Reading an Interface One Edit at a Time: A Nanobody Against a DUF7344 Domain

The target was a DUF7344 domain-containing protein from Halorubrum, possibly shown here as a single domain.

Target sequence: MTAIQPTLWSRDNSVRLTVEDAVSVITNSRRRHIITLIEDRDEKMNVGELAEAIAAIEANKEIPEVSSEERKNVYIALTQLHLETLEESGAVTYHERSKHVDRGDTTSGLAQLIRHFESVCETETGNE

The binder was a nanobody, and its residues are numbered straight along the chain as shown, not by an antibody scheme.

Starting binder sequence: EVQLVESGGGLVQAGGSLRLSCVASGIDDGLGDMAWYRQPPGNERDWVATIDDKGAYYADSVKGRFTVSRDNAKNTLYLQMNSLEPEDTATYYCWDIFRVIWGQGTLVTVSS

The two are predicted to dock like this:
């Protein structure tokens, strides 16, 4: 039996998303970075650690070089906007009271989709 | 450089109380979101409590017995621990969520 999955690519990741929902989640570069970081981890991440890693990526810096203001700005955006959006799609599990983030049901599928787009799309990060 | 120093640990009988302090030095924009963790002997660090601008949150195992608070004028985080039980025996750490910094820990031992 060689059936094609109707809503997700070939990885068996248990929870389906519509194309529209998947695109909506990953259109934002910060959310793409969040999903990739969570997928690469074996354990849940503290939101502060996640914010630090995202800030480092966005600023093209090593983690020790990230300023307190850069971390704070990302931290606020995560807790007020992105983590709720990602949780609603199953892209993460957000433990709001303990400030931890873990994999969700769609993390692996979305990460696979992101990496596929990166392999066939041009990078928008330039020196400009 | 920001540093966190916990104090207030010690030996206490079951049913007793302790108040832990965590003093932050080297900050100029106040405490932000803060947490308490504990590491029982031979175990991993477990979340205990978090305080943010919206309120305070607790692990089920300590809810109703522990109270987290902060005093930004003194850059100090507190954990009031009441009705202590032997299973509360652990090294307690404060965690600065924004700055990703741990304190050195203070040992609490609850004897029966």
């Amino acid at each position: 039996m060689t059936a094609i999955q109707p809503t997700l690519w070939s990885r068996d990741n248990s929870v389906r998303l519509t194309v529209e929902d998947a695109v909506s989640v990953i259109t934002n570069s910060r959310r793409r970075h969040i999903i990739t970081l969570i997928e690469d981890r074996d354990e849940k991440m503290n939101v502060g650690e996640l914010a630090e890693a995202i800030a480092a990526i966005e600023a093209n810096k090593e983690i020790p070089e990230v300023s307190s203001e850069e971390r704070k700005n990302v931290y606020i955006a995560l807790t007020q906007l992105h983590l709720e959006t990602l949780e609603e799609s199953g892209a993460v599990t957000y433990h709001e009271r303990s400030k931890h983030v873990d994999r969700g049901d769609t993390t692996s599928g979305l990460a696979q989709l992101i990496r596929h787009f990166e392999s066939v799309c041009e990078t928008e990060t330039g020196n400009e | 450089e920001v540093q966190l120093v916990e104090s207030g640990g010690g030996l206490v009988q079951a049913g007793g109380s302790l108040r832990l302090s965590c003093v932050a030095s080297g900050i100029d924009d106040g405490l932000g979101d803060m947490a308490w963790y504990r590491q029982p002997p031979g175990n991993e660090r477990d979340w205990v409590a978090t305080i943010d601008d919206k309120g305070a949150y607790y692990a089920d195992s300590v809810k109703g017995r522990f109270t987290v608070s902060r005093d930004n004028a003194k850059n100090t985080l507190y954990l009031q621990m009441n009705s202590l039980e032997p299973e509360d025996t652990a090294t307690y750490y404060c965690w600065d969520i924004f700055r990703v910094i741990w304190g050195q820990g203070t040992l609490v031992t609850v004897s029966s």

Every structure here was modeled, and every effect on binding was estimated from those models; none of it has been tested at the bench.

Mutant 1. The first mutant carried two edits in CDR3, Phe98Ser and Val100Ile. In the parent sequence, Phe98 packed against the target's Tyr75 and its backbone hydrogen-bonded to the target's Arg71, while Val100 sat against the target's Gly48, Glu49 and Glu52. For Phe98Ser with Val100Ile, predicted binding to the target was lower, so the parent sequence stayed. Yet Ser98 kept both of its contacts, and Ile100 even added Arg71. The contact list doesn't explain the drop; perhaps serine simply offered less surface than phenylalanine.

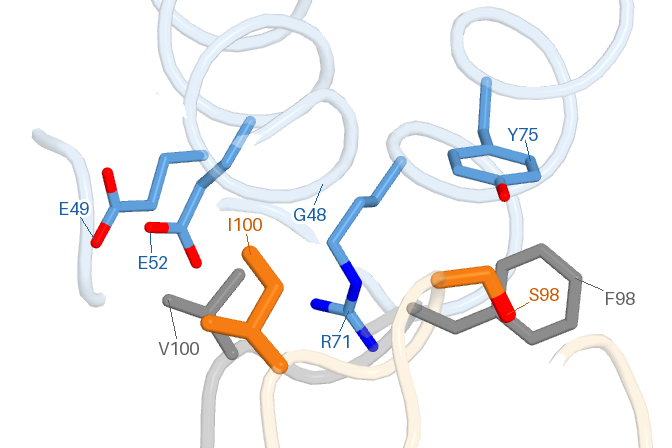
Close-up of Phe98Ser and Val100Ile near target residues Gly48, Glu49, Glu52, Arg71 and Tyr75, with the old side chains gray, the new ones orange and the target's residues blue. Only one of the repeated predictions is pictured each time, with dashes for its possible hydrogen bonds; the text follows the consensus of the predictions, so the two can differ.

Mutant 2. Next came a single edit in CDR2, Tyr57Glu. Tyr57 lay against the target's Arg97. If Tyr57Glu were made, binding of this binder to the target would probably be badly compromised, according to the models, and the edit was dropped. The modeled complex was too uncertain to read new contacts from. On charge alone, glutamate should have suited an arginine, so my inference is that the broad aromatic ring mattered more here than an opposite charge.

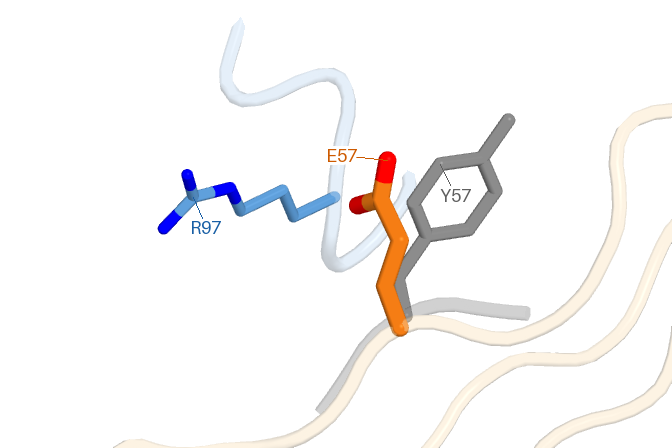
Close-up of Tyr57Glu beside the target's Arg97.

Mutant 3. This one paired Thr50Ala in CDR2 with Arg99Asp in CDR3. The side chain of Thr50 hydrogen-bonded to the backbone of the target's Arg97; Arg99 only grazed the target's Arg71. The way I see it, Thr50Ala with Arg99Asp was a large predicted loss for binding, and the parent sequence went on unchanged. Neither new residue could be placed reliably. Alanine has no side-chain group to make that hydrogen bond, which may have contributed, but the pair can't tell us how the blame divides.

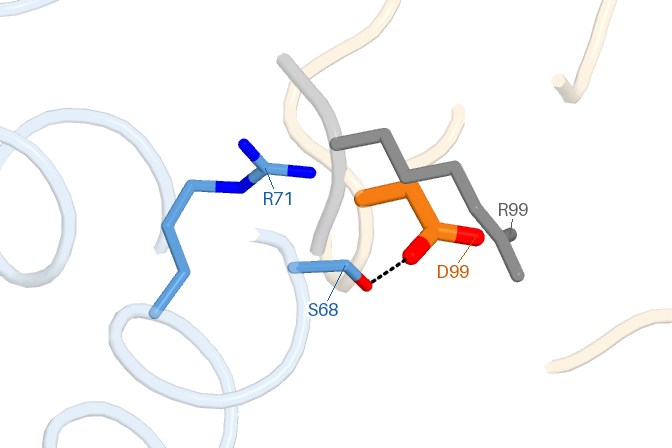
Close-up of Arg99Asp near target residues Ser68 and Arg71.

Mutant 4. Back to position 98 in CDR3, this time with Phe98Tyr alone. As before, Phe98 packed on the target's Tyr75 and offered a backbone hydrogen bond to Arg71. Predicted binding by the Phe98Tyr variant resembled that of the running best, so nothing was carried forward. Tyr98 now packed on both Lys72 and Tyr75 of the target, while the backbone hydrogen bond no longer appeared. Tyrosine keeps the aromatic ring, which probably explains why so little changed.

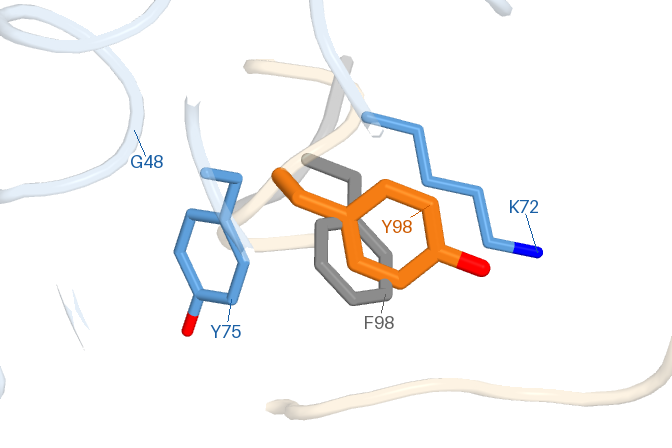
Close-up of Phe98Tyr near target residues Gly48, Lys72 and Tyr75.

Mutant 5. Now to CDR1, and the edit Asp33Ser. Asp33 both hydrogen-bonded to the target's Tyr75 and packed against it. The predicted binding outcome for Asp33Ser, with the running best as the point of comparison, was a heavy loss, and aspartate was kept. The model gave no dependable view of how Ser33 would sit. Serine is still polar, but it is shorter and carries no charge, so polarity by itself was apparently not enough.

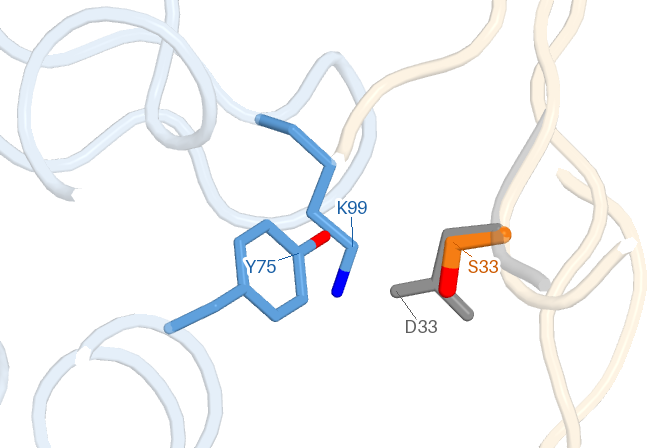
Close-up of Asp33Ser, with the variant laid onto the earlier design's pose, near target residues Tyr75 and Lys99.

Mutant 6. The same position was then given a greasy side chain, Asp33Leu. The contacts at stake were the same: the hydrogen bond to the target's Tyr75 and the packing around it. As a result of Asp33Leu, affinity toward the target was, by prediction, lost by a wide margin, and the parent sequence again held its place. No trustworthy contacts could be read for Leu33. Leucine is close to aspartate in size but has neither charge nor hydrogen-bonding ability, and that is the likeliest reason.

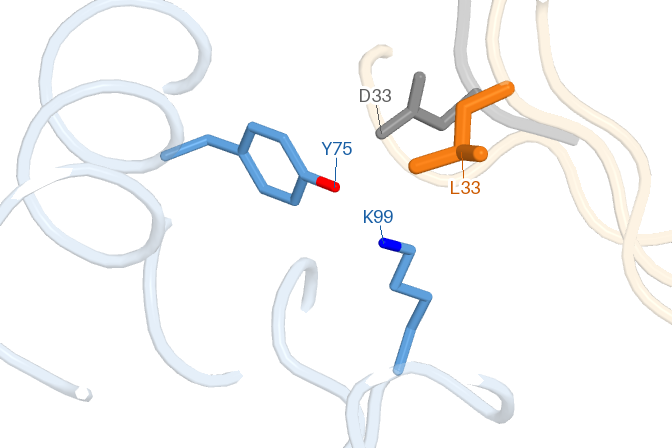
Close-up of Asp33Leu near target residues Tyr75 and Lys99.

Mutant 7. Here Tyr57Gly in CDR2 was joined by Ile97Thr in CDR3. Tyr57 covered the target's Arg97, and Ile97 packed on the target's Tyr75 and Lys99. For Tyr57Gly with Ile97Thr, computed binding to the target was lower, and both edits were set aside. Gly57 hardly met Arg97 any more, and Thr97 held on to Tyr75 but let go of Lys99. Both edits removed nonpolar surface, a plausible cause, though their shares can't be separated.

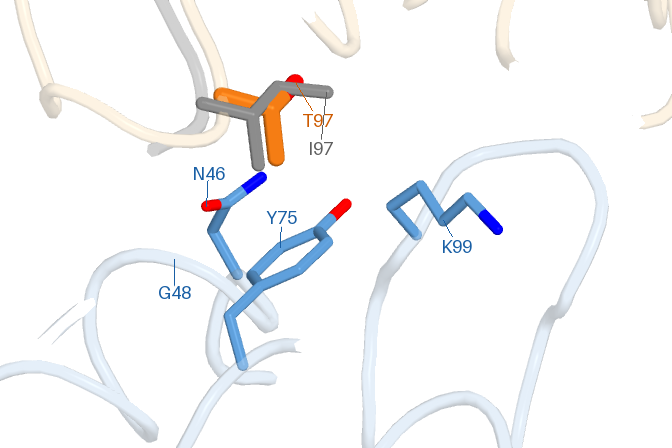
Close-up of Ile97Thr near target residues Asn46, Gly48, Tyr75 and Lys99.

Mutant 8. A single edit followed at the start of the CDR3 contact region, Trp95Phe. Trp95 packed against the target's Asn46. If Trp95Phe were made, binding of this binder to the target would probably be improved, the models said, so Phe95 entered the parent sequence. Phe95 still packed on Asn46, and the binder's Asp33 now also reached the target's Lys99. Phenylalanine is the smaller aromatic, and it may simply have fitted this spot with less crowding.

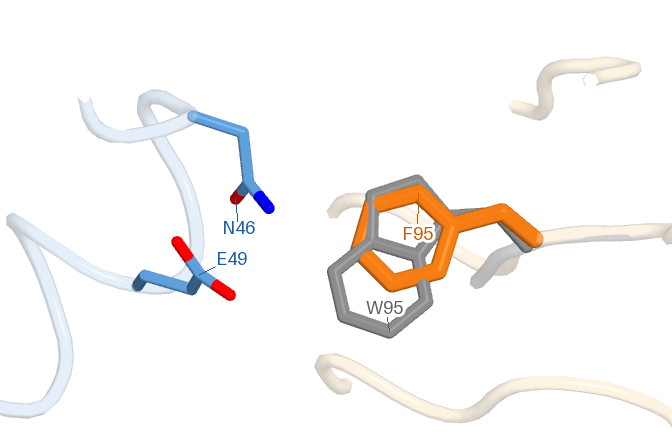
Close-up of Trp95Phe near target residues Asn46 and Glu49.

Mutant 9. With Phe95 in place, Thr50Ala returned, now beside Arg99Glu. Thr50 still held the backbone of the target's Arg97 through its side chain, and Arg99 still made only slight contact with the target's Arg71. The way I see it, Thr50Ala with Arg99Glu was a predicted loss for binding, and the parent sequence was retained. Glu99 did form a salt bridge with Arg71, but Ala50 scarcely met Arg97, and Asp33 lost its packing on Lys99. The missing threonine hydrogen bond may have outweighed the new charge pair.

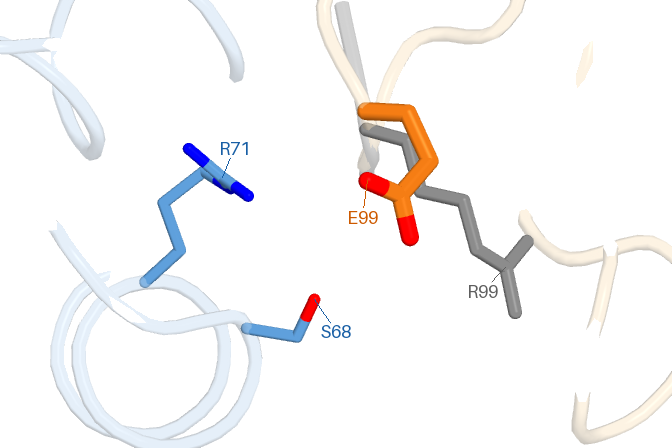
Close-up of Arg99Glu near target residues Ser68 and Arg71.

Mutant 10. This mutant combined Thr50Ile in CDR2 with Phe95Leu in CDR3. Thr50 supplied the hydrogen bond to the target's Arg97 backbone, and Phe95 packed on the target's Asn46. Predicted binding by the Thr50Ile and Phe95Leu variant trailed far behind that of the running best, and neither edit survived. The model couldn't settle either residue convincingly. Isoleucine can't make threonine's side-chain hydrogen bond, and leucine isn't aromatic; either could have hurt, and the pair doesn't say which.

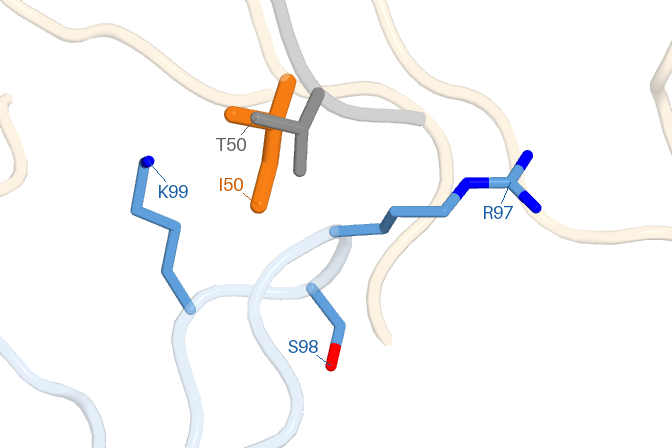
Close-up of Thr50Ile near target residues Arg97, Ser98 and Lys99.

Mutant 11. Asp52Asn in CDR2 came together with Phe95Trp, which put the original tryptophan back. Asp52 formed a salt bridge with the target's Lys99 and packed on it; Phe95 packed on Asn46. The predicted binding outcome for Asp52Asn with Phe95Trp, with the running best as the point of comparison, was a severe loss, so both residues stayed as they were. The new arrangement was too poorly defined to interpret. Asparagine is nearly the same size as aspartate but uncharged, so losing the attraction to Lys99 is a reasonable suspect.

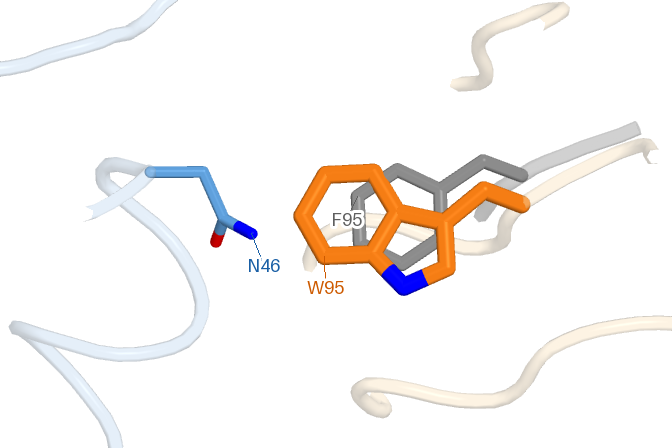
Close-up of Phe95Trp near the target's Asn46.

Mutant 12. Position 52 was edited again, as Asp52Gln, alongside Val100Gly in CDR3. Asp52 had its salt bridge to the target's Lys99, and Val100 packed on the target's Gly48 and Glu49. As a result of Asp52Gln with Val100Gly, affinity toward the target was predicted to be lost, and by a large amount; the parent sequence stood. Neither replacement had a contact pattern worth trusting. One edit removed a charge and the other a nonpolar side chain, and both may have counted.

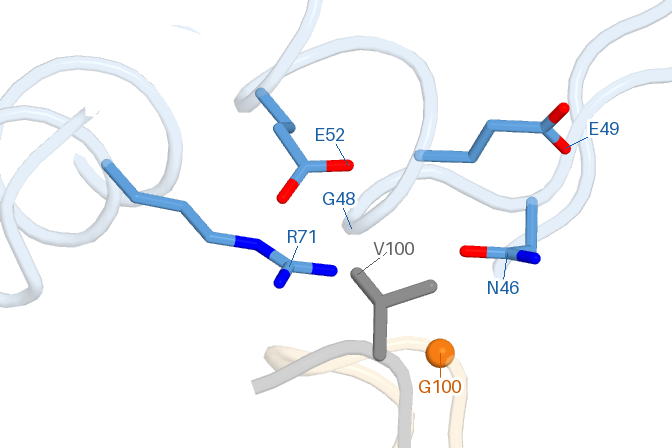
Close-up of Val100Gly near target residues Asn46, Gly48, Glu49, Glu52 and Arg71.

Mutant 13. Arg99Glu was now tried on its own. Arg99 had little more than a passing contact with the target's Arg71. For Arg99Glu, predicted binding to the target was steady, and the parent sequence was left alone. Glu99 made its salt bridge with Arg71, and Phe98 picked up packing on the same arginine. So a new opposite-charge pair brought no visible benefit, and the contacts don't show why. It does suggest that Thr50Ala was the costly half of mutant 9.

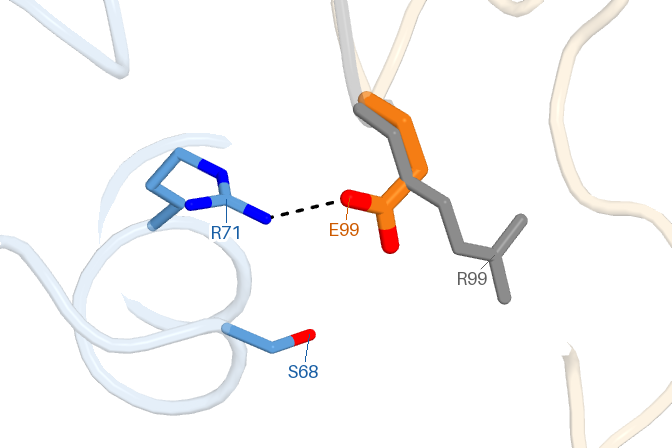
Close-up of Arg99Glu, tried alone, near target residues Ser68 and Arg71.

Mutant 14. Two CDR3 edits went in together, Ile97Phe and Arg99Leu. Ile97 packed on the target's Tyr75 and Lys99, and Arg99 lightly met Arg71. If Ile97Phe and Arg99Leu were made, binding of this binder to the target would probably be improved, by the models' estimate, and both joined the parent sequence. Phe97 kept its old partners and added Asn46, while Leu99 lightly touched Glu52, Ser68 and Arg71. Thr50 also gained packing on Lys99, although the binder's Glu44 now sat near the target's like-charged Glu43. The larger aromatic surface at 97 probably helped, but Leu99 may have too.

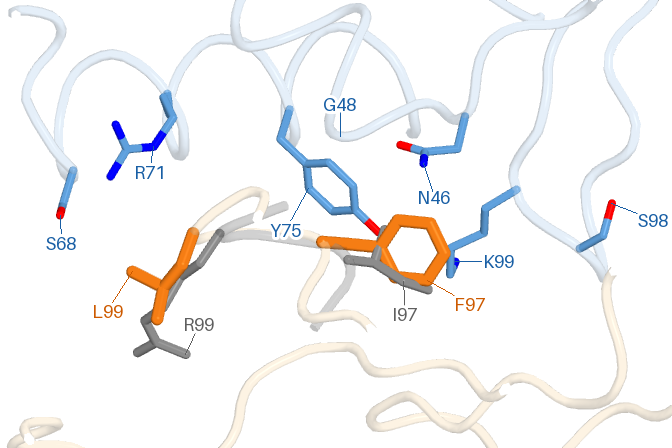
Close-up of Ile97Phe and Arg99Leu near target residues Asn46, Gly48, Ser68, Arg71, Tyr75, Ser98 and Lys99.

Mutant 15. Asp52Ser was paired with Phe97Tyr. Asp52 carried the salt bridge to the target's Lys99, and Phe97 packed on Asn46, Tyr75 and Lys99. The way I see it, Asp52Ser with Phe97Tyr was a predicted loss for binding, and the parent sequence kept both originals. Tyr97 held every packing contact and added a hydrogen bond to the backbone of the target's Ser98, and the Glu44–Glu43 closeness disappeared. Ser52, however, barely met Lys99, so the lost charge attraction is the likelier cause.

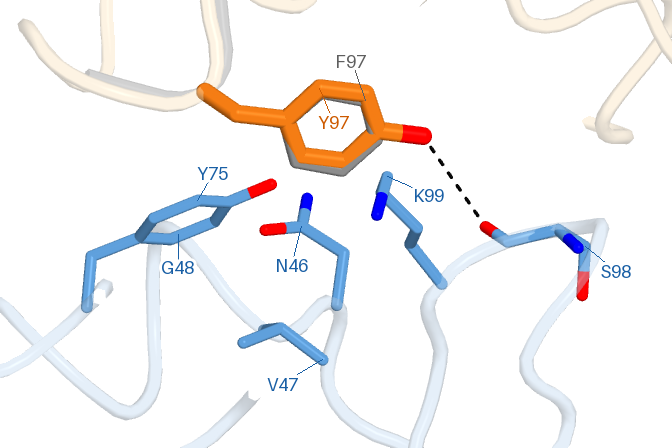
Close-up of Phe97Tyr near target residues Asn46, Val47, Gly48, Tyr75, Ser98 and Lys99.

Mutant 16. Val100Ile now stood alone. Val100 packed on the target's Gly48, Glu49, Glu52 and Arg71. Predicted binding by the Val100Ile variant trailed that of the running best, so valine remained. Ile100 kept the first three partners but lost Arg71, even as the Glu44–Glu43 closeness eased. Isoleucine is only slightly larger than valine, which hints that there was little spare room here.

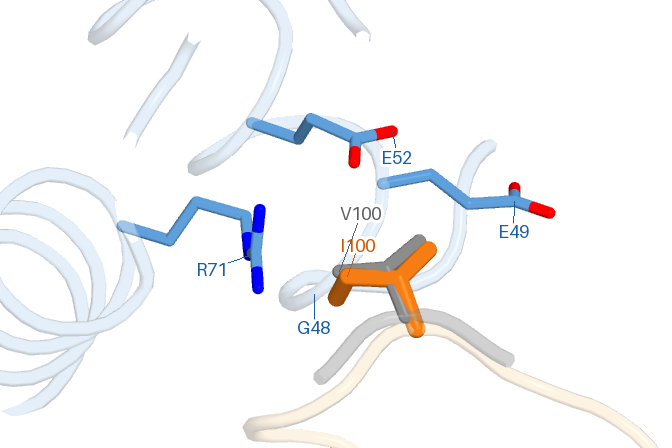
Close-up of Val100Ile, tried alone, near target residues Gly48, Glu49, Glu52 and Arg71.

Mutant 17. Neighboring CDR3 residues changed together, Phe97Ser and Phe98Trp. Phe97 packed on the target's Asn46, Tyr75 and Lys99; Phe98 packed on Lys72 and Tyr75. The predicted binding outcome for Phe97Ser with Phe98Trp, with the running best as the point of comparison, was a large loss, and both phenylalanines stayed. Trp98 kept its partners, but Ser97 retained only Tyr75. Asp33 and Asp52 both lost packing on Lys99, and the binder's Lys63 came near the like-charged Arg97. The small, polar serine probably gave up too much aromatic surface.

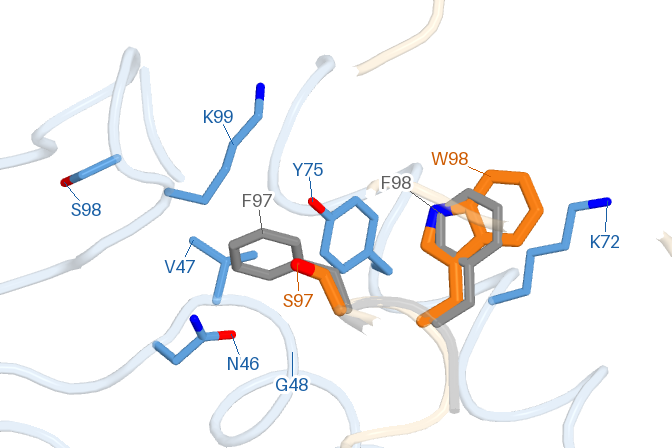
Close-up of Phe97Ser and Phe98Trp near target residues Asn46, Val47, Gly48, Lys72, Tyr75, Ser98 and Lys99.

Mutant 18. Tyr58Asp in CDR2 was combined with Phe98Glu in CDR3. Tyr58 contributed a backbone hydrogen bond to the target's Arg97, and Phe98 packed on Lys72 and Tyr75. As a result of Tyr58Asp with Phe98Glu, affinity toward the target was predicted to be gained, and both edits were carried forward. The listed contacts were the same as before: Asp58 kept the backbone hydrogen bond, and Glu98 still packed on Lys72 and Tyr75. What changed was charge, with two new acids near basic target residues, a plausible source of the gain, though not one we can assign to either edit.

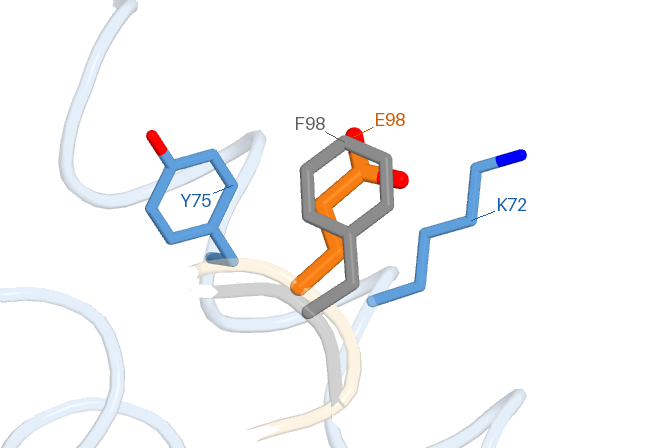
Close-up of Phe98Glu near target residues Lys72 and Tyr75.

Mutant 19. Thr50Ala appeared once more, this time with Leu99Glu. Thr50 hydrogen-bonded to the Arg97 backbone and packed on the target's Lys99; Leu99 made a backbone hydrogen bond to Arg71. For Thr50Ala with Leu99Glu, predicted binding to the target was steady, so the parent sequence was not replaced. Ala50 nearly lost touch with Arg97, while Glu99 kept the backbone bond and added a hydrogen bond to Ser68 and salt bridges with Arg71 and Lys72. Perhaps the new polar contacts paid for the lost threonine.

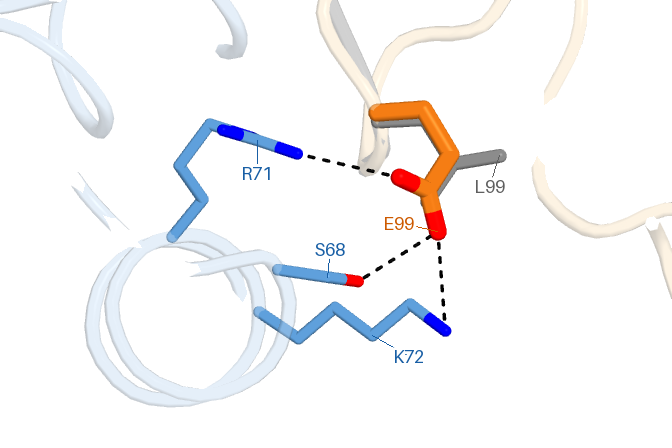
Close-up of Leu99Glu near target residues Ser68, Arg71 and Lys72.

The best design overall was therefore the parent sequence as it stood after mutant 18, carrying Trp95Phe, Ile97Phe, Arg99Leu, Tyr58Asp and Phe98Glu. Its predicted binding was far better than that of the starting binder.

Final binder sequence: EVQLVESGGGLVQAGGSLRLSCVASGIDDGLGDMAWYRQPPGNERDWVATIDDKGAYDADSVKGRFTVSRDNAKNTLYLQMNSLEPEDTATYYCFDFELVIWGQGTLVTVSS

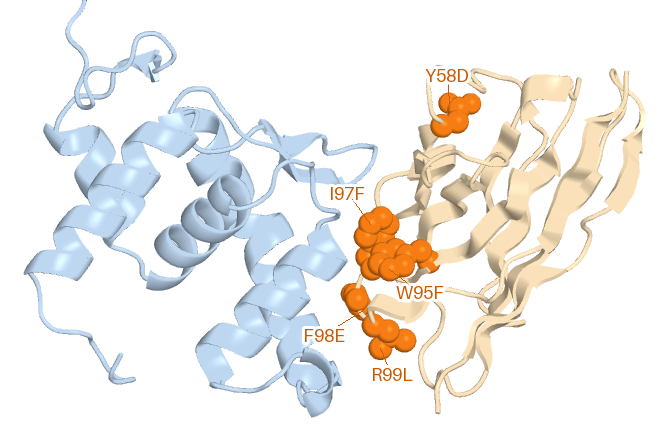
The whole final complex, with the target pale blue, the binder pale orange and the side chains that differ from the start shown as orange spheres.

So what does this target want from a binder? The predictions favor acids facing its basic patch. Asp33 is the clearest case, since serine and leucine each failed there alone. Asp52, opposite Lys99, looks just as valuable, but its uncharged replacements were always tested in pairs. Glu98 and Asp58 fit the same picture, with credit shared between them.

The predictions also favor well-sized aromatic and nonpolar surface. Tyr57 should stay broad and aromatic over Arg97. Position 95 prefers phenylalanine to tryptophan, and position 97 seems to want a large aromatic, though that gain came alongside Leu99. Position 100 suits valine: isoleucine did worse even alone, and glycine did worse in a pair.

Thr50 is worth keeping for its hydrogen bond to the Arg97 backbone, although one pair lacking it broke even. Position 99 is more forgiving, since glutamate there, alone, changed nothing.

What to avoid, then, is stripping charge from 33 or 52, shrinking 57 or 97, or adding bulk at 95 or 100. And a new salt bridge shouldn't be counted as a gain merely because it appears in the model.